# Side-chain edits in a minibinder against a DUF1971 domain-containing protein

The target is a DUF1971 domain-containing protein from Alphaproteobacteria.

Target sequence: MLNTFPNNLVRYSETSVFNEDTVPEGLQRNHKTKPGVWAKAVVTRGSIDYILEDTPEDVLRVDAGNFALIEPEVPHHVRVTGEVTFQLEFYRAQNT

Starting binder sequence: MSEEEEKDLFNAFNKLVETFKRLVKILKKRGKELSDGEYRMLMMMAEMMAEMMEEMLRMLMEE

Predicted structure:
């Protein structure tokens, strides 16, 4: 359910797929994206927890086949507790 | 950073991630077949690669 994802965004890059052994630790610590940069954490096997730093008690578990929407400049982190496969897709407004 | 430079950095980051995955597999699957010196060297290389991945991702995601 994408309630805030603007219609004018285009995917400009994506990471290689991470697993539980290769997830960068920075994704699992408080961080945020640059202004104007949206991302999707797309899960293809297992699950991740997506946690907003302002409401850390509200854990969003993202299962395979689903994604977490990452809004620009919003502090968050990912938590990996088991076997997982996921990657990041990055989006921004297309310049014309 | 220009869009071209950004794309080049993403590409380099992704290649580093793929190489890191291979190194992790070697350490997990064949670690017992390595000499102590070989194992320590590869672990040090893996740590360095993880640090490089962290910095590159920070440059790509954060200000």
């Amino acid at each position: 359910m994408l309630n805030t994802f603007p219609n004018n965004l285009v995917r400009y890059s994506e990471t290689s797929v991470f697993n539980e052994d290769t997830v960068p630790e920075g994704l699992q610590r408080n961080h945020k994206t640059k202004p104007g940069v949206w991302a999707k954490a797309v899960v293809t096997r297992g699950s991740i927890d997506y946690i907003l730093e302002d409401t850390p008690e509200d854990v969003l578990r993202v299962d395979a086949g689903n994604f977490a929407l990452i809004e620009p400049e919003v502090p968050h982190h990912v938590r990996v507790t088991g076997e997982v496969t996921f990657q990041l897709e990055f989006y921004r407004a297309q310049n014309t | 950073m220009s869009e071209e430079e950004e794309k080049d950095l993403f590409n380099a980051f992704n290649k580093l991630v793929e190489t890191f995955k291979r190194l992790v597999k070697i350490l997990k699957k064949r670690g017992k077949e390595l000499s102590d010196g070989e194992y320590r060297m590869l672990m040090m290389m893996a740590e360095m690669m993880a640090e490089m991945m962290e910095e590159m991702l920070r440059m790509l995601m954060e200000e």

All structures and binding effects described here are predictions, and none has been measured.

1. The first mutant changes binder phenylalanine 10 to tyrosine in the template (the best design so far, initially the starting sequence). Phe10, in the first helix, rests against target strand residues Ser13 and Phe90. Predicted affinity decreases. Tyrosine keeps both contacts and adds target Tyr12, so burying its hydroxyl may cost more than the extra contact returns.

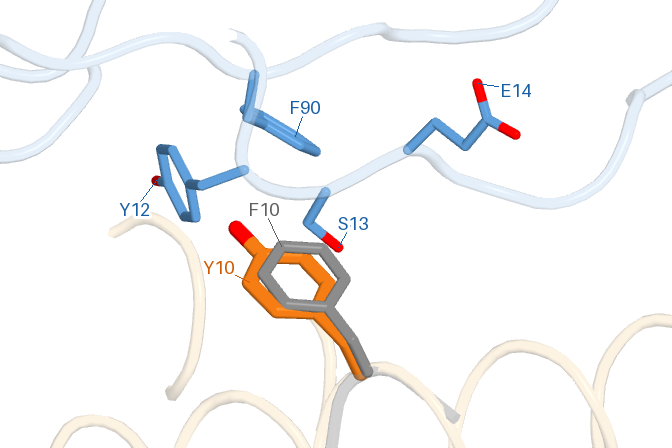
Binder phenylalanine 10 (gray) to tyrosine (orange), with target Tyr12, Ser13 and Phe90 (blue). Throughout, dashed lines are the polar contacts of just the one model drawn; the text goes by what most predictions agree on, which may be fewer bonds.

2. Binder Glu6, in the first helix, lies against target Tyr12 and forms a salt bridge with target Arg92. With the edit of glutamate 6 to alanine, predicted affinity decreases. Alanine makes no lasting contact, presumably because it lacks both the reach and the charge.

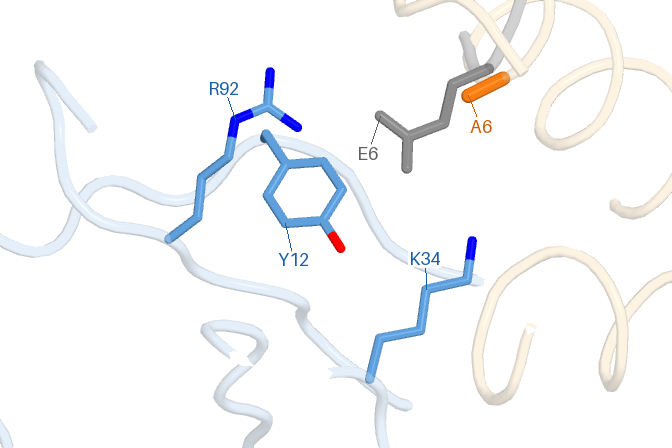
Glutamate 6 to alanine, with target Tyr12 and Arg92.

3. This mutant combines phenylalanine 20 to methionine with methionine 53 to tryptophan. Binder Phe20 leans on target Thr22, while Met53, in the second helix, only grazes target Thr22 and Pro24. Predicted affinity decreases sharply, and no reliable bound arrangement emerges. The bulky tryptophan may crowd the interface, but the loss of the Phe20 ring could also be responsible.

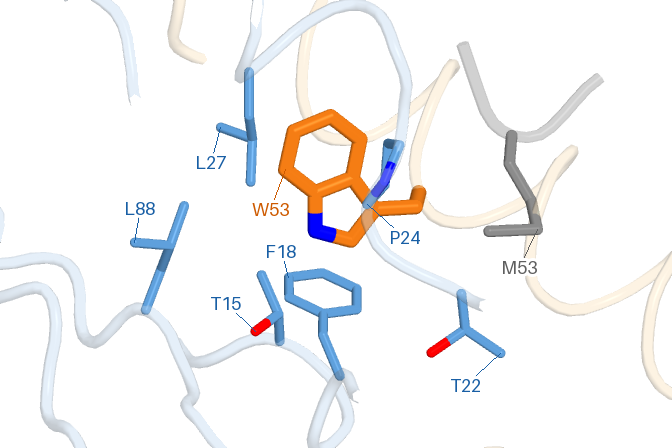
Methionine 53 to tryptophan, with target Phe18, Thr22, Pro24 and Leu27.

4. Three edits fall in the first helix: phenylalanine 10 to tyrosine, asparagine 14 to leucine and lysine 21 to tryptophan. Phe10 contacts target Ser13 and Phe90, Asn14 hydrogen-bonds to the backbone of target Glu14 and Ser16, and Lys21 bonds to the backbone of target Val17 and touches Thr22. A large decrease in predicted affinity follows, leaving the binder's placement uncertain. Tyr10 is already unfavorable alone, and leucine cannot replace asparagine's side-chain hydrogen bonds, though each edit's share is unknown.

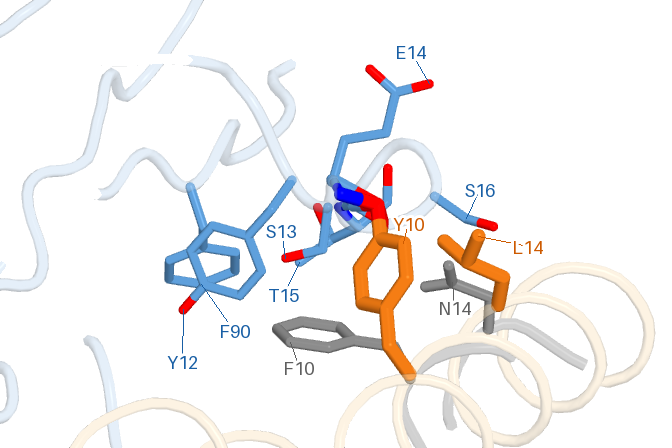
Asparagine 14 to leucine and phenylalanine 10 to tyrosine, with target Ser13, Glu14, Ser16 and Phe90.

5. Phenylalanine 13 to leucine is paired with methionine 61 to tyrosine. Binder Phe13 covers target Thr15 and Phe18. Met61, ending the second helix, contacts target Leu27, His31 and Phe90 and shares a backbone hydrogen bond with Lys34. Predicted affinity decreases. Leu13 has no stable target contact. Tyr61 keeps the backbone bond and Phe90 but turns toward target Tyr12 and Ser13, while binder Glu6 and Phe10 lose their packing on target Tyr12 and Phe90, respectively. The tyrosine may compete with the first helix for space.

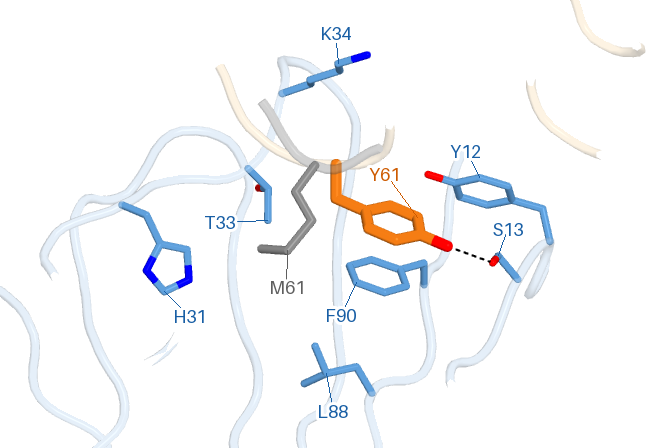
Methionine 61 to tyrosine, with target Tyr12, Ser13, Lys34 and Phe90.

6. Methionine 61 to valine shortens the side chain that spans target Leu27, His31 and Phe90. Predicted affinity increases, and this mutant becomes the template. Val61 retains Phe90 and the backbone bond to target Lys34. Binder Glu62 now meets target His31, and Glu63 bonds backbone to backbone with target Lys32. These tail contacts also appear in mutant 5, so valine's advantage may be that it permits them without disturbing the first helix.

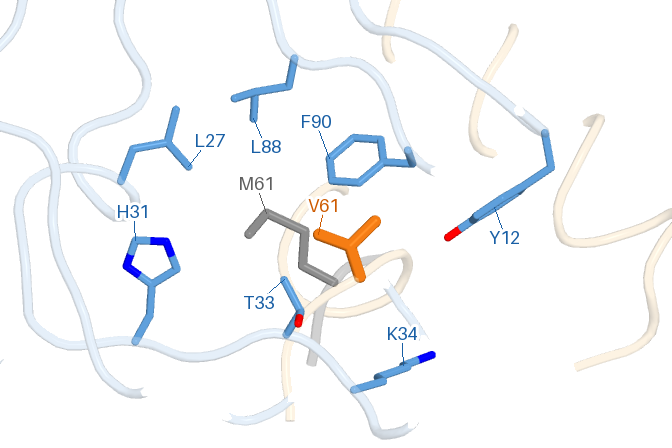
Methionine 61 to valine, with target Leu27, His31, Lys34 and Phe90.

7. The edits are methionine 53 to tyrosine and glutamate 63 to lysine. Binder Met53 skims target Thr22 and Pro24, and the terminal Glu63 holds target Lys32 through packing and a backbone bond. The mutant's predicted affinity decreases. Tyr53 bonds to the Thr22 backbone and meets Pro24, but binder Glu54 loses its salt bridge to target Arg29. Lys63 keeps only the backbone bond, and its positive charge may be unwelcome beside target Lys32 and Lys34.

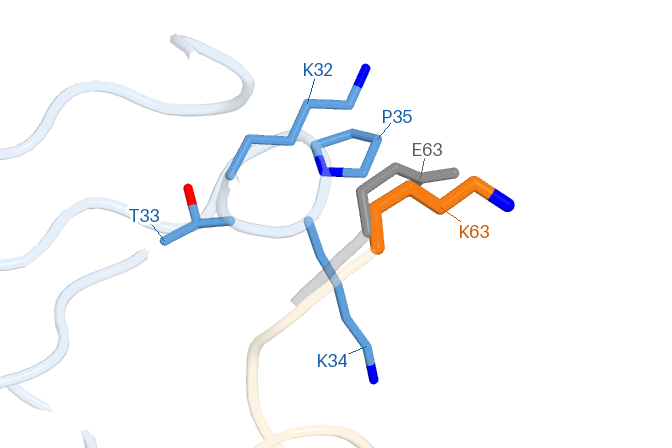
Glutamate 63 to lysine, with target Lys32, Thr33 and Lys34.

8. This mutant carries glutamate 18 to valine, glutamate 62 to lysine and glutamate 63 to lysine. In the template, Glu18 hydrogen-bonds to target Ser16, Glu62 touches target His31, and Glu63 engages target Lys32. Predicted affinity decreases greatly, with no dependable model of the complex. Valine cannot supply the bond to Ser16, and two lysines could repel the lysine-bearing target loop; either may contribute.

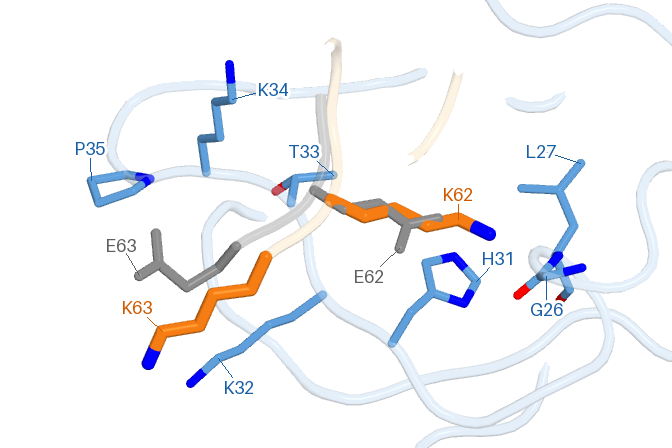
Glutamates 62 and 63 to lysine, with target His31, Lys32 and Lys34.

9. Asparagine 14 to histidine accompanies glutamate 62 to asparagine. Binder Asn14 bonds to the backbone of target Glu14 and Ser16 and lies against Thr15 and Ser16; Glu62 rests on target His31. There is a steep decrease in predicted affinity. His14 preserves only the bond to Glu14, binder Phe13 loses target Phe18, and Asn62 merely brushes the target loop. The imidazole ring probably fits less well where the small amide makes its bonds, although its effect is not isolated.

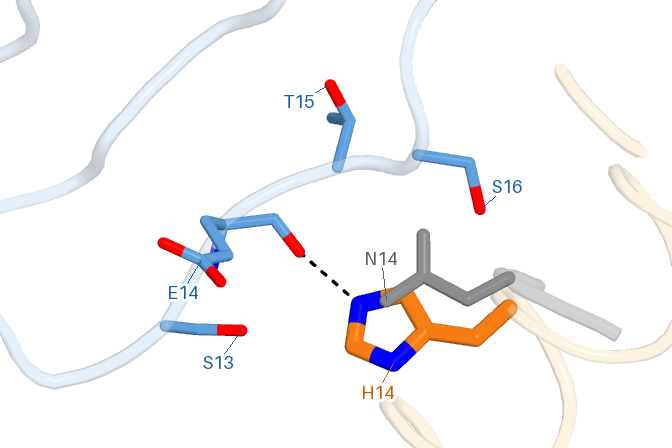
Asparagine 14 to histidine, with target Glu14, Thr15 and Ser16.

10. Phenylalanine 20 to tyrosine adds a hydroxyl to the binder ring that leans on target Thr22. Predicted affinity is essentially unchanged, and the template stays. Tyr20 makes the same contact, suggesting that the hydroxyl has room but no useful partner.

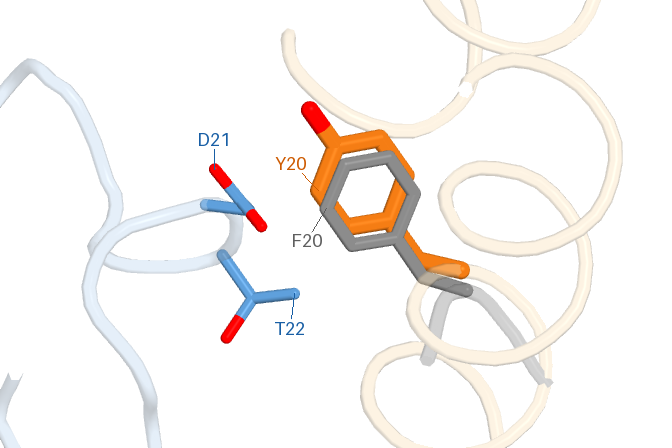
Phenylalanine 20 to tyrosine, with target Asp21 and Thr22.

11. Methionine 53 to tyrosine is combined with glutamate 54 to methionine. Binder Met53 has only slight contact with target Thr22 and Pro24, whereas Glu54 touches target Gly26 and pairs with Arg29. Predicted affinity decreases markedly, and the binder has no well-defined position. Since Tyr53 still allows a defined complex in mutant 7, removing the acid at 54 plausibly adds to the loss.

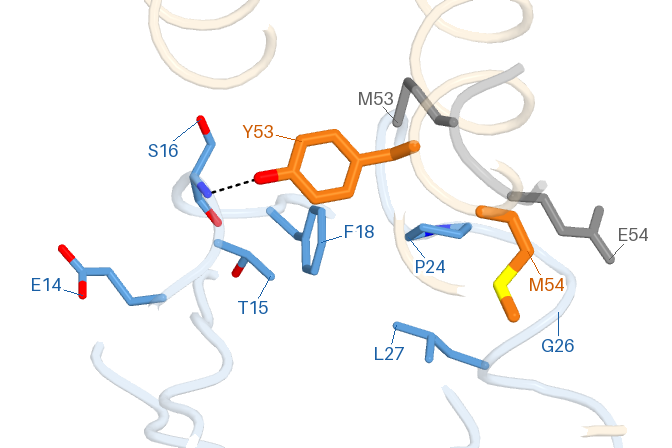
Glutamate 54 to methionine and methionine 53 to tyrosine, with target Phe18, Pro24, Gly26 and Leu27.

12. The next edits are lysine 29 to tyrosine and glutamate 54 to aspartate. Binder Lys29, in the first helix, has no persistent target contact, while Glu54 meets target Gly26 and Arg29. Predicted affinity increases, and both edits enter the template. Asp54 keeps the salt bridge and hydrogen-bonds to the backbone of target Glu25 and Gly26; binder Val24 also gains target Thr22. A short carboxylate may be well placed to cap this small target helix. Tyr29 makes no steady contact, but an indirect contribution remains possible.

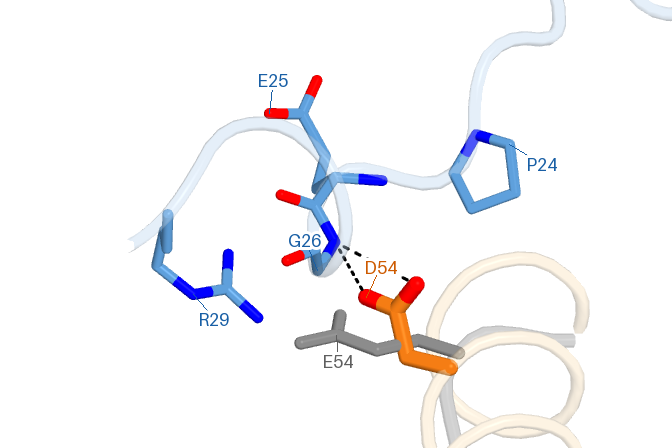
Glutamate 54 to aspartate, with target Glu25, Gly26 and Arg29.

13. Lysine 28 to glutamate reverses the charge of a first-helix residue that forms a salt bridge with target Asp21. Predicted affinity decreases. Glu28 now sits near a like charge, and binder Val24 loses target Thr22, consistent with repulsion loosening this end of the helix.

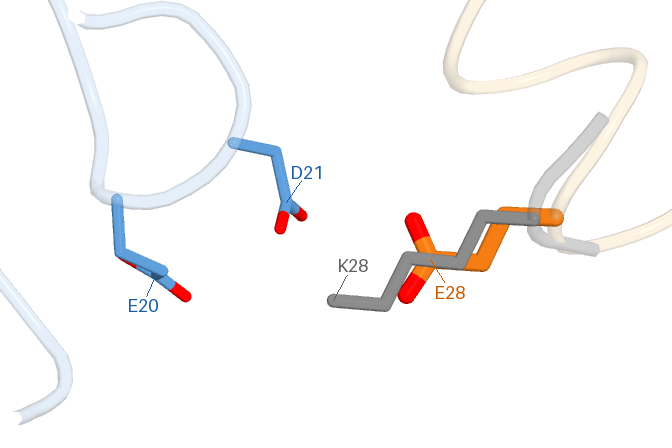
Lysine 28 to glutamate, with target Glu20 and Asp21.

14. Phenylalanine 10 to isoleucine comes with glutamate 63 to valine. Binder Phe10 contacts target Ser13 and Phe90. Glu63 bonds to the backbone of target Lys32 and lies along Lys32, Lys34 and Pro35, near the like-charged Glu73. Together the edits decrease predicted affinity. Ile10 keeps its partners, but Val63 scarcely touches the target, and binder Val61 loses target Lys34 and Phe90. Release of the tail is a likely cause, though either edit could trigger it.

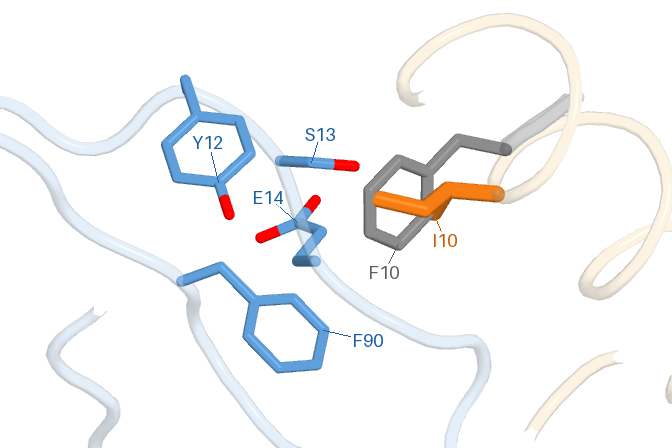
Phenylalanine 10 to isoleucine, with target Tyr12, Ser13 and Phe90.

15. Glutamate 62 to aspartate shortens the tail residue resting on target His31. Predicted affinity holds about level, so the template is kept. Asp62 only brushes target His31 through Lys34, suggesting that the glutamate's contact contributes little. This also points toward His14 as the larger problem in mutant 9.

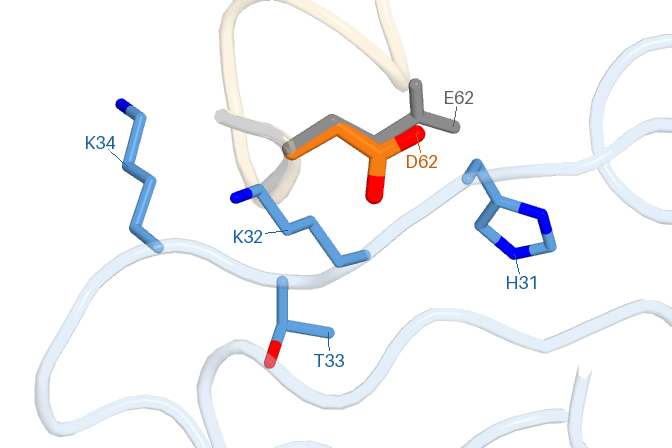
Glutamate 62 to aspartate, with target His31, Lys32, Thr33 and Lys34.

16. This mutant joins lysine 21 to threonine, glutamate 62 to leucine and glutamate 63 to glutamine. Binder Lys21 bonds to the target Val17 backbone and touches Thr22, Glu62 meets target His31, and Glu63 lies along the target Lys32 loop near Glu73. Predicted affinity increases, and all three edits are carried forward. Thr21 keeps only Thr22, Leu62 covers His31 and Thr33, and Gln63 retains the Lys32 backbone bond and packing on Lys32 and Lys34. Binder Leu57 and Val61 gain target Pro24 and Val37, respectively, although Asp54 loses its salt bridge. Better nonpolar packing and relief of repulsion from Glu73 may explain the gain, which cannot be assigned to one edit.

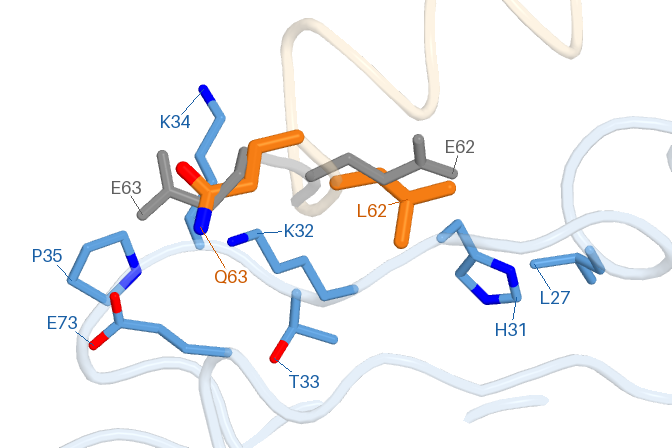
Glutamate 63 to glutamine and glutamate 62 to leucine, with target His31, Lys32, Thr33, Lys34 and Glu73.

17. Glutamate 6 to aspartate is paired with leucine 57 to histidine. Binder Glu6 engages target Tyr12 and Arg92, and Leu57, in the second helix, sits against target Pro24 and Leu27. Predicted affinity decreases substantially. Asp6 hardly reaches its partners, His57 keeps only Leu27, and binder Val61 and Gln63 lose their packing on target Val37 and Lys34, respectively. The acid appears too short, and histidine is probably too polar for this hydrophobic patch.

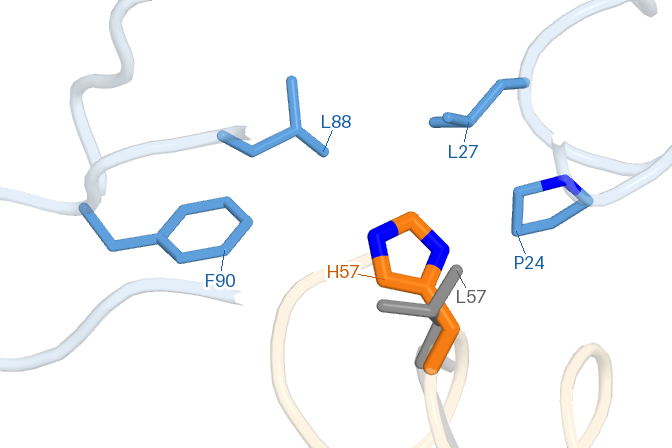
Leucine 57 to histidine, with target Pro24, Leu27, Leu88 and Phe90.

The best design overall is mutant 16, which carries Thr21, Tyr29, Asp54, Val61, Leu62 and Gln63. Its interface is modelled with confidence, and its predicted affinity is far above that of the starting binder.

Final binder sequence: MSEEEEKDLFNAFNKLVETFTRLVKILKYRGKELSDGEYRMLMMMAEMMAEMMDEMLRMLVLQ

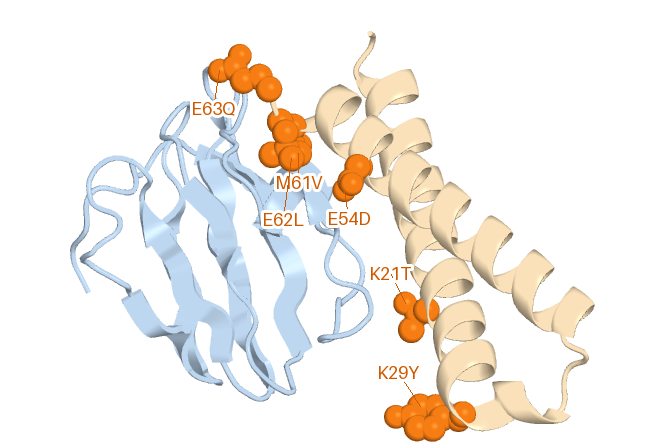
The final complex, with the target in pale blue, the binder in pale orange and the side chains that differ from the start as orange spheres.

Along the binder's first helix, the predictions favor a long acid at 6 for target Arg92, phenylalanines at 10 and 13 for target Phe90 and Phe18, and a positive charge at 28 for target Asp21. They also favor keeping asparagine at 14 to bond with the target backbone, while either phenylalanine or tyrosine serves at 20. In the second helix and tail, they favor a short acid at 54 beside target Gly26, leucine at 57 against target Pro24 and Leu27, and a compact valine at 61 against target Phe90. A nonpolar residue at 62 and a neutral amide at 63 appear to suit the target loop from His31 to Lys34, with its backbone bonds preserved. The predictions disfavor tyrosine at 10, a shortened side chain at 6 and an acid at 28. On the weaker evidence of combined edits, they also argue against large rings at 53 or 61, histidine at 14 or 57, and lysines in the tail.